The target is a DUF1871 family protein from Clostridium.

Target sequence (residues cited without a prefix): MEDRNGRINLIKVQKIINDWDPIGLMKHAPDDEYESEIIQIIHKLLDTDTVEELAKIIRDIFVQAFGEDMFCKTIEECMVVARNIMK

Starting antibody Fv (heavy chain H:, light chain L:, each numbered sequentially): VH: DVQLVESGGGLVQPGGSRKLSCAASGFTFSSYAMHWVRQAPEMGLEWVAYISPSLGEQYYGDTVKGRFTISRDNPKNTLFLQMTSLRSEDTAMYYCAREAKRGNRVARVFDYWGQGTSVTVSS VL: NIMLTQSPSSLAVSAGERVTMSCKSTQSLQFNDKPINLLAWYQQKPGQSPKLLIYWASKRYSGVPDRFTGSGSGTDFTLTINSVQPEDLAVYYCHQDDEGFTFGGGTKLEIK

Predicted starting complex, target first:
Amino acid sequence: MEDRNGRINLIKVQKIINDWDPIGLMKHAPDDEYESEIIQIIHKLLDTDTVEELAKIIRDIFVQAFGEDMFCKTIEECMVVARNIMK
Amino acid sequence: DVQLVESGGGLVQPGGSRKLSCAASGFTFSSYAMHWVRQAPEMGLEWVAYISPSLGEQYYGDTVKGRFTISRDNPKNTLFLQMTSLRSEDTAMYYCAREAKRGNRVARVFDYWGQGTSVTVSS
Amino acid sequence: NIMLTQSPSSLAVSAGERVTMSCKSTQSLQFNDKPINLLAWYQQKPGQSPKLLIYWASKRYSGVPDRFTGSGSGTDFTLTINSVQPEDLAVYYCHQDDEGFTFGGGTKLEIK
Repeated sequence: MEDRNGRINLIKVQKIINDWDPIGLMKHAPDDEYESEIIQIIHKLLDTDTVEELAKIIRDIFVQAFGEDMFCKTIEECMVVARNIMK
Repeated sequence: DVQLVESGGGLVQPGGSRKLSCAASGFTFSSYAMHWVRQAPEMGLEWVAYISPSLGEQYYGDTVKGRFTISRDNPKNTLFLQMTSLRSEDTAMYYCAREAKRGNRVARVFDYWGQGTSVTVSS
Repeated sequence: NIMLTQSPSSLAVSAGERVTMSCKSTQSLQFNDKPINLLAWYQQKPGQSPKLLIYWASKRYSGVPDRFTGSGSGTDFTLTINSVQPEDLAVYYCHQDDEGFTFGGGTKLEIK
């Protein structure tokens, strides 16, 4: 994972998270609802070694931001997202 | 104490330009999405523009798109609205508004507003 | 393009009376399949900027007196003031954030 160019990582993570749209916010305008979560993911990515670690971090970030009632994605779904980010 | 103070309004001729500023204090400015909302004397409230907290993604109401530019200087805690090609229907009080942060982020509401700055477009 | 229609446009009541005002949306404001409605109410006193009263149709914002009650769902919403006080003289606006950001035309409350 290249972190020397934070802009490249930002664009990649932004696209992956927005396409995933785990809360269903992106059908509403404006459609950049996940900026805080994306920035937190990028920050944590610097110290994350495995897909499993990143998946748990993603889940925790979204649960903290939206609550368990709103964030209903499984850890397995978070693993798919984490795998795509870490490619 | 959260405080938002707008400035830069005044009288402008049609077709003219004006840049509004909003000075923010009492909170971590770079953590909040910011909006401009205007109020014409007989027309009520109209949302004008939005800018995201850190990435600076910009969104505009249909009536101002292509003429107005929202921007922010996070180190200086300042929000801006550059207005061009001004029309008489842009005459309004312009408010700087902070989008609330909440534990559940599915609603986008304005928890603090400045006092407003008045723009009058008159020939 | 969601439009909000408020009624009445103005009303006058005596202090202590109960006041009800309406906001109707051209589309449902229910967020997805959740029991959440993306409608807010703002109060604007004379010479002041708006203040947030209610979000999610029925949740009072911090510091808002409990005489203010929001209700409704889907397309029909109500703000109720149970025992109006002199300081409640204001224009009340509803607002949606489901698609873009739209304000209603306002309801002006006067105190006799």

All structures and outcomes here are computed by a prediction model, and real binding may differ.

## H:Gly103 and L:Asp98

The variant with aspartate in place of H:Gly103 and tyrosine in place of L:Asp98 is predicted to bind about as strongly as the starting design, which remains the reference. Either residue at H:103, in CDR-H3, only grazes the target. In CDR-L3, the tyrosine keeps a backbone hydrogen bond to His28 and trades the side-chain bond for packing, apparently an even exchange.

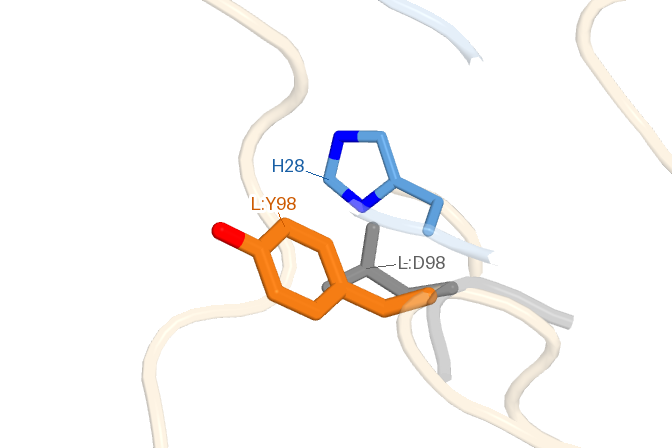
Tyrosine in place of L:Asp98 beside His28, with the old side chain gray, the new one orange and the target blue. Throughout, dashed lines are the polar contacts of just the one model drawn; a bond that most other predictions lack is treated as absent in the text.

## H:Arg108

With phenylalanine in place of H:Arg108, predicted binding worsens sharply. This CDR-H3 arginine lies against Pro30 and Glu33 and forms a salt bridge with the latter. The variant cannot be placed reliably, plausibly because an uncharged ring cannot pair with that acidic loop.

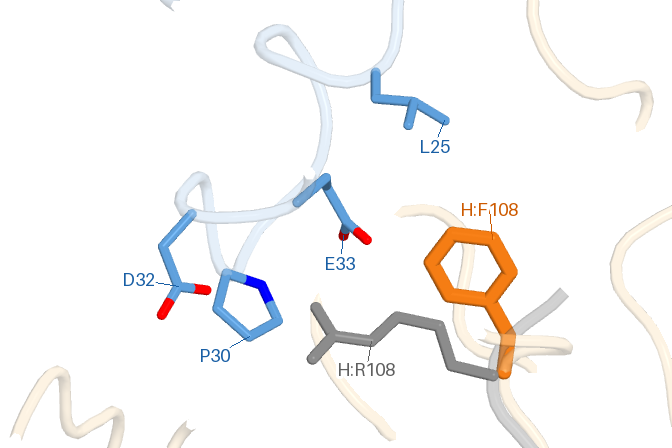
Phenylalanine in place of H:Arg108, laid onto the earlier pose near Pro30, Asp32 and Glu33.

## H:Ser54 and H:Ala107

With phenylalanine in place of H:Ser54 and glycine in place of H:Ala107, predicted affinity exceeds that of the reference, and both mutations carry forward. In CDR-H2, the ring adds packing against helical Glu35 and Ser36 while the backbone hydrogen bond to Glu35 survives. H:107 makes no steady contact either way, but glycine could reshape CDR-H3, where H:Asn104 now reaches Phe66. The credit cannot yet be divided.

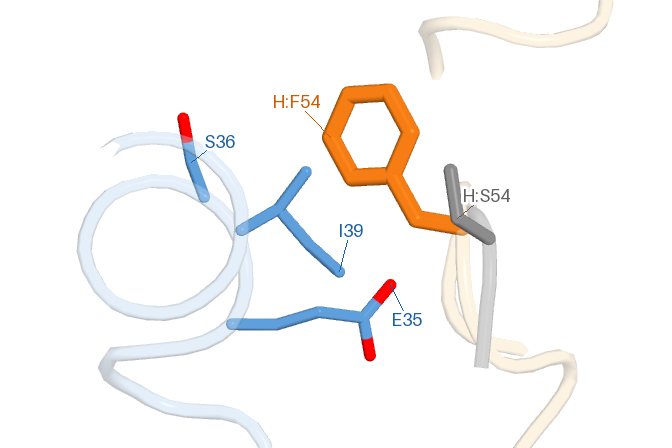
Phenylalanine in place of H:Ser54, with Glu35, Ser36 and Ile39.

## H:Phe54, H:Arg105, H:Val106 and L:Phe31

In silico, combining serine in place of H:Phe54, leucine in place of H:Arg105, phenylalanine in place of H:Val106 and glutamate in place of L:Phe31 should lower affinity greatly. No dependable pose emerges. The mutations remove the new ring and the arginine's salt bridge to Glu37, enlarge a residue lying on Phe66 and Met70, and put a charge where L:Phe31 meets Ile23, Leu25 and Met70. Any of these could contribute.

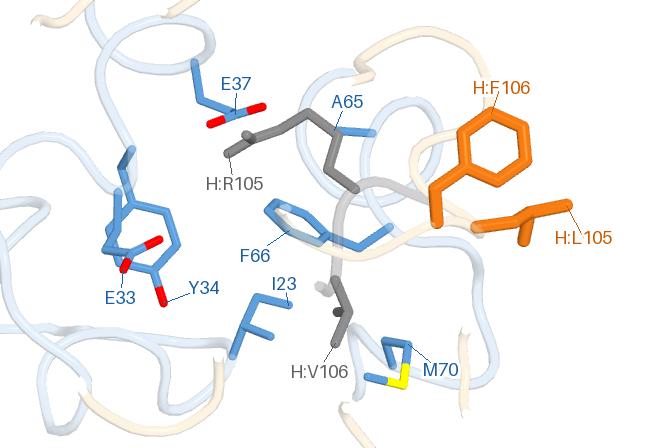
Leucine in place of H:Arg105 and phenylalanine in place of H:Val106, laid onto the earlier pose near Glu37, Phe66 and Met70.

## H:Leu55

Isoleucine in place of H:Leu55 is probably a neutral change, and leucine stays. Both isomers rest on Leu10 and Glu35 and keep the backbone hydrogen bond to Glu35, so the branching seems unimportant.

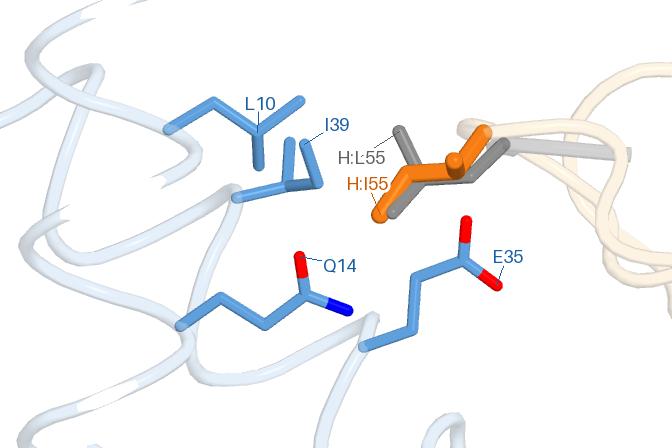
Isoleucine in place of H:Leu55, with Leu10, Glu35 and Ile39.

## H:Glu57, H:Gly103, H:Asn104 and L:Asp98

The variant with lysine in place of H:Glu57, glutamate in place of H:Gly103, valine in place of H:Asn104 and serine in place of L:Asp98 is predicted to bind more strongly, and becomes the reference. H:Glu57 sits near the like-charged Glu35, whereas lysine forms a salt bridge with Asp31. The other mutations give up contacts, notably with Phe66 and His28, and H:Arg105 loses Glu33 and Glu37. The charge reversal is thus the likeliest explanation, although it is not isolated.

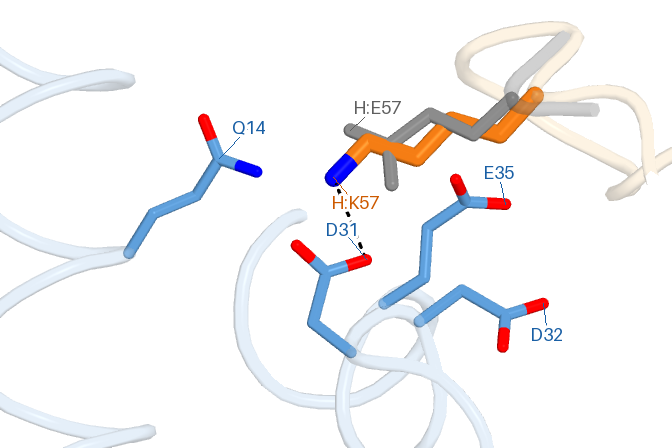
Lysine in place of H:Glu57, with Asp31, Asp32 and Glu35.

## L:Asn32

With histidine in place of L:Asn32, predicted binding holds, and the reference stands. The CDR-L1 asparagine hydrogen-bonds to Lys27 and the backbone of Ile23 and Gly24. Histidine keeps only the Gly24 bond but also packs there, which may compensate.

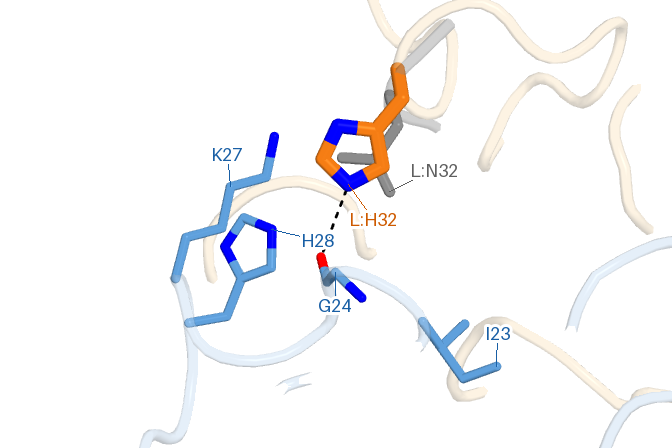
Histidine in place of L:Asn32, with Ile23, Gly24 and Lys27.

## H:Tyr59 and L:Phe31

With asparagine in place of H:Tyr59 and threonine in place of L:Phe31, predicted affinity trails far behind the reference. The tyrosine covers Pro30 and Asp32 and hydrogen-bonds to Asp31, while asparagine merely brushes Pro30. Threonine loses the phenylalanine's packing on Ile23, Gly24, Leu25 and His28. Both replacements look too short for this target loop, though their costs cannot be separated.

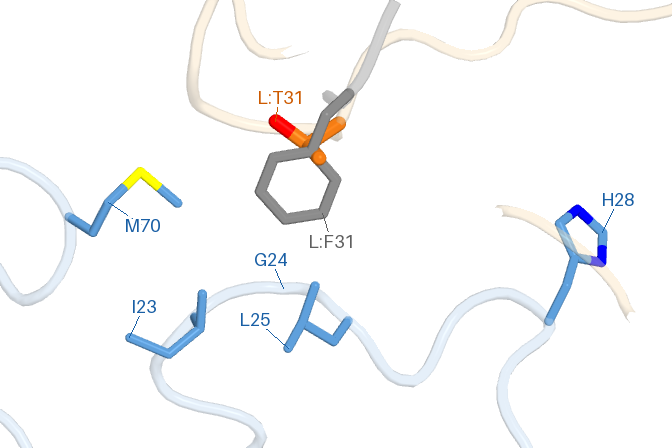
Threonine in place of L:Phe31, with Ile23, Gly24, Leu25 and His28.

## L:Ile36 and L:Glu99

In silico, phenylalanine in place of L:Ile36 with isoleucine in place of L:Glu99 should scarcely alter affinity, and neither is kept. The ring meets Met70 just as L:Ile36 does, and L:99 loses only a glancing contact with His28, so little changes at either site.

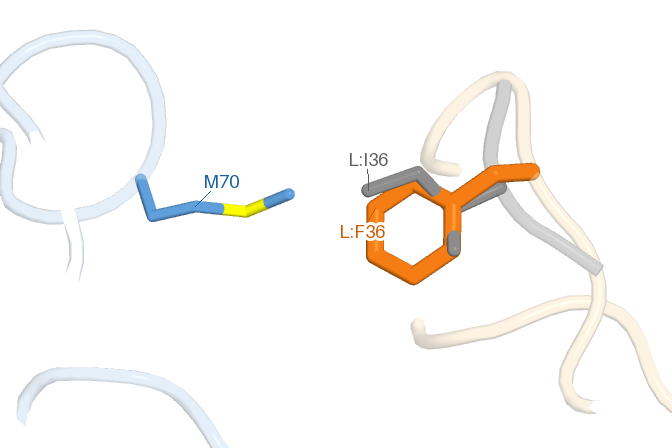
Phenylalanine in place of L:Ile36, beside Met70.

## H:Phe54

Glycine in place of H:Phe54 is expected to make a worse binder. The backbone hydrogen bond to Glu35 persists, but packing on Glu35, Ser36 and Ile39 disappears. This single mutation supports the idea that the ring helps by covering the helix.

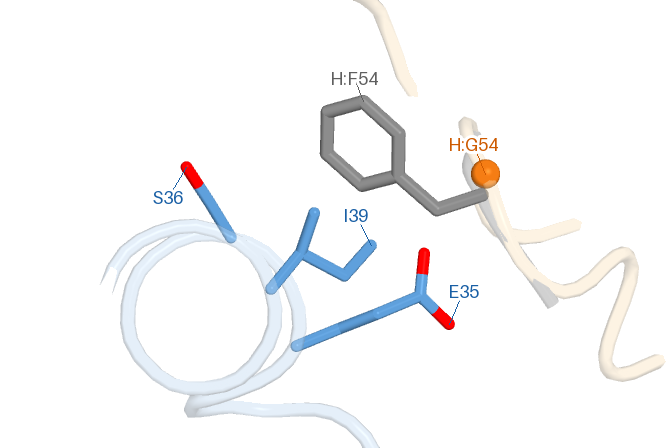
Glycine in place of H:Phe54, with Glu35, Ser36 and Ile39.

## H:Leu55 and H:Arg108

The variant with isoleucine in place of H:Leu55 and glutamine in place of H:Arg108 is predicted to bind less strongly. Isoleucine again preserves the leucine's contacts and was neutral alone, which points to the glutamine. It gives up salt bridges to Asp32 and Glu33, suggesting that polarity without positive charge is not enough.

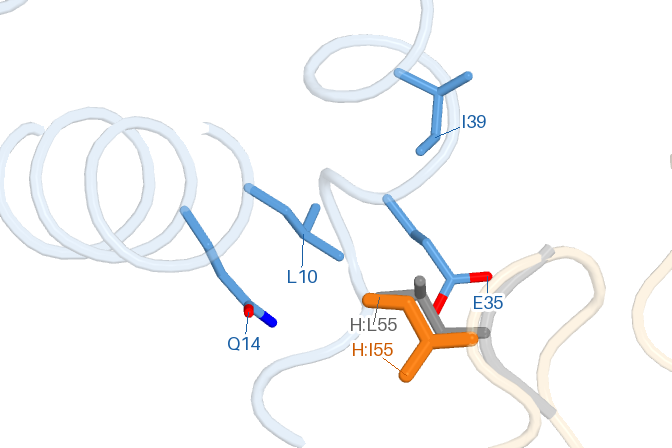
Isoleucine in place of H:Leu55, with Leu10 and Glu35.

## H:Val106

With alanine in place of H:Val106, predicted binding worsens. The CDR-H3 valine sits against Met70, which alanine hardly reaches. L:Phe31 picks up Met70 but loses Gly24, and apparently cannot make up for the missing hydrophobic bulk.

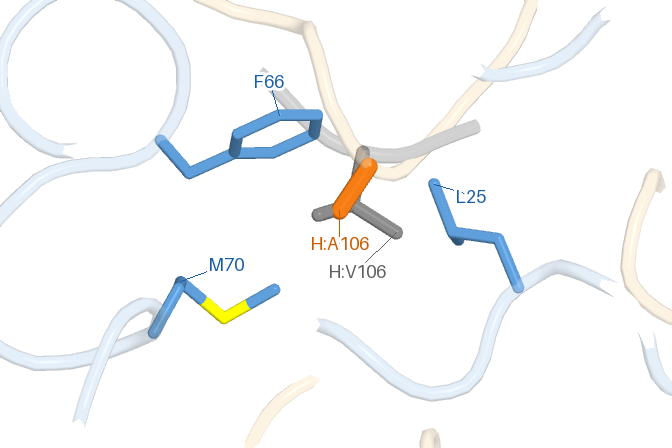
Alanine in place of H:Val106, with Leu25, Phe66 and Met70.

## H:Ser52 and H:Gly56

With valine in place of H:Ser52 and tyrosine in place of H:Gly56, predicted affinity falls well below that of the reference. The serine packs against Asp32 and hydrogen-bonds to Glu35, while valine offers that carboxylate only nonpolar contact. Tyrosine, like glycine, just skims Glu35. Losing glycine might also strain CDR-H2, but the contacts do not show this.

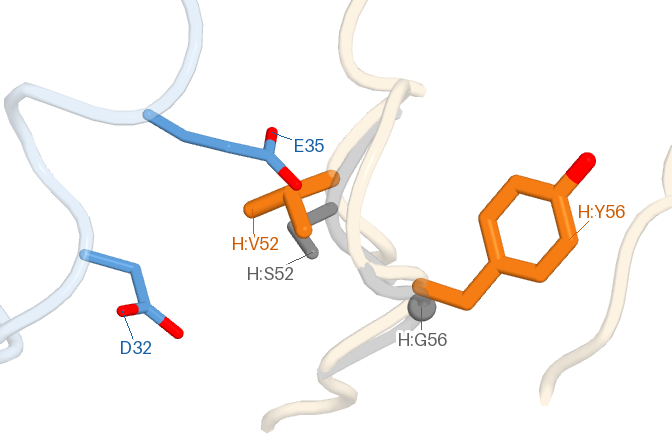
Valine in place of H:Ser52 and tyrosine in place of H:Gly56, with Asp32 and Glu35.

## H:Ser52

In silico, arginine in place of H:Ser52 should lower affinity. It gains a salt bridge to Glu35, but its packing shifts from Asp32 to Glu33, and H:Tyr50 loses its hold on Asp32. The site seems to suit a small hydrogen-bond donor, with a long side chain disturbing its neighbours despite a favorable charge.

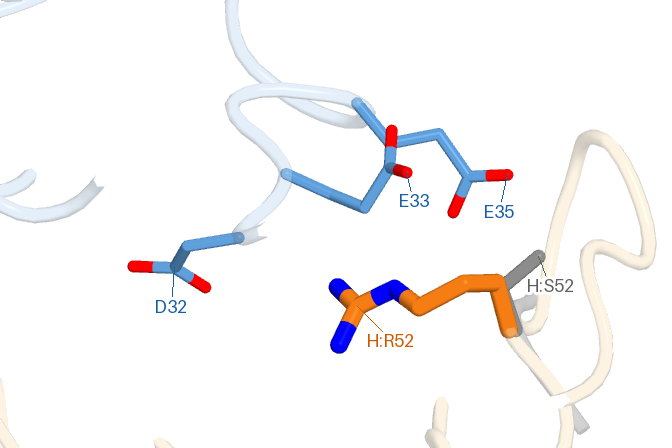
Arginine in place of H:Ser52, with Asp32, Glu33 and Glu35.

## L:Leu38

Phenylalanine in place of L:Leu38 is expected to make a better binder, and it carries forward. The CDR-L1 leucine has no steady target contact, whereas the ring reaches His28. H:Val106 also gains Leu25 and Phe66, and L:Trp56 gains Met70. A closer hydrophobic fit appears to outweigh the contacts lost by L:Asn32 and L:Lys34.

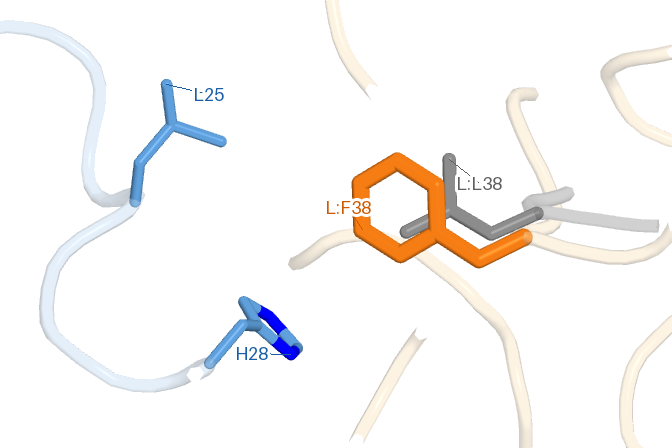
Phenylalanine in place of L:Leu38, with Leu25 and His28.

## H:Val106 and L:Phe38

The variant with lysine in place of H:Val106 and leucine in place of L:Phe38 is predicted to bind far less strongly. Valine's packing on Leu25, Phe66 and Met70 vanishes, as does the ring's contact with His28. Undoing L:Phe38 should cost something by itself, and a charge facing that hydrophobic patch plausibly adds to the loss.

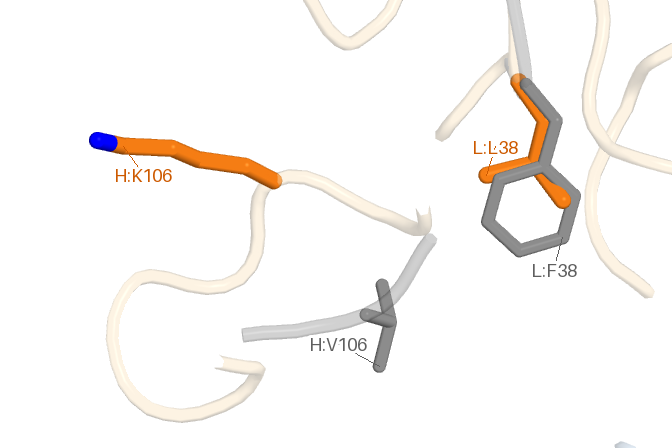
Lysine in place of H:Val106 and leucine in place of L:Phe38, with the old binder laid onto the new pose and no target residue close enough to draw.

## H:Arg105 and L:Phe31

With tyrosine in place of H:Arg105 and valine in place of L:Phe31, predicted binding worsens greatly. Tyrosine stays on Phe66 and hydrogen-bonds to Glu33, but forfeits the salt bridge to Asp69. Valine falls short of the surface the ring covers on Ile23, Leu25 and His28, and H:Val106 loses its packing too. Neither mutation is isolated.

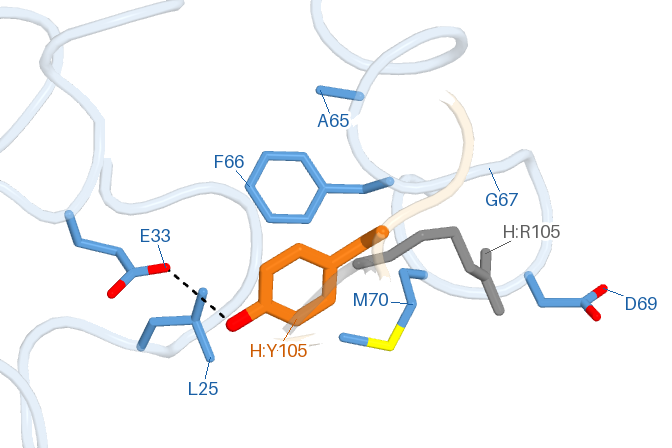
Tyrosine in place of H:Arg105, with Glu33, Phe66 and Asp69.

## What the target wants

The best design carries H:Phe54, H:Lys57, H:Glu103, H:Val104, H:Gly107, L:Phe38 and L:Ser98. It has a confidently modelled interface and is predicted to bind far better than the start.

Final sequence: VH: DVQLVESGGGLVQPGGSRKLSCAASGFTFSSYAMHWVRQAPEMGLEWVAYISPFLGKQYYGDTVKGRFTISRDNPKNTLFLQMTSLRSEDTAMYYCAREAKREVRVGRVFDYWGQGTSVTVSS VL: NIMLTQSPSSLAVSAGERVTMSCKSTQSLQFNDKPINFLAWYQQKPGQSPKLLIYWASKRYSGVPDRFTGSGSGTDFTLTINSVQPEDLAVYYCHQDSEGFTFGGGTKLEIK

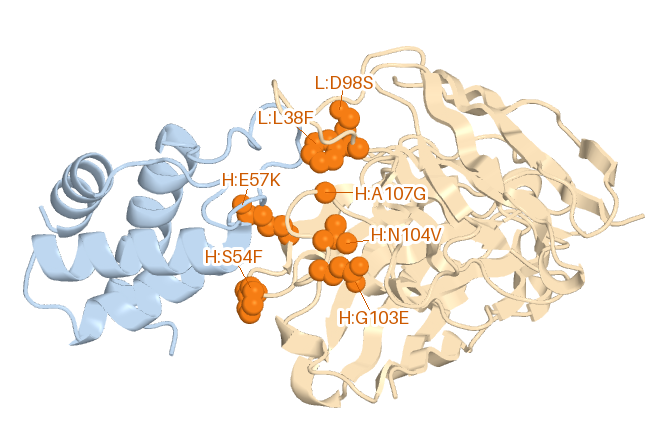
The final complex, with the target pale blue, the binder pale orange and side chains that differ from the start as orange spheres.

The predictions favor positive charge facing the acidic loop from Asp31 to Glu33, most clearly arginine at H:108 and probably lysine at H:57. H:Tyr50 and H:Tyr59 hydrogen-bond to that loop, and H:Arg105 pairs with Asp69. Along the helix bearing Glu35, the predictions favor a small donor at H:52, an aromatic ring at H:54, and leucine or isoleucine at H:55.

Over Ile23, Leu25, His28, Phe66 and Met70, they favor hydrophobic cover from valine at H:106 and phenylalanine at L:38 and L:31. Every variant lacking L:Phe31 fares far worse, though always alongside other mutations. L:32, L:36, L:98 and L:99 appear more tolerant.

The changes to avoid, on these predictions, are neutralizing H:108, enlarging H:52, trimming the side chains that pack against the target, and putting charge on its hydrophobic patch.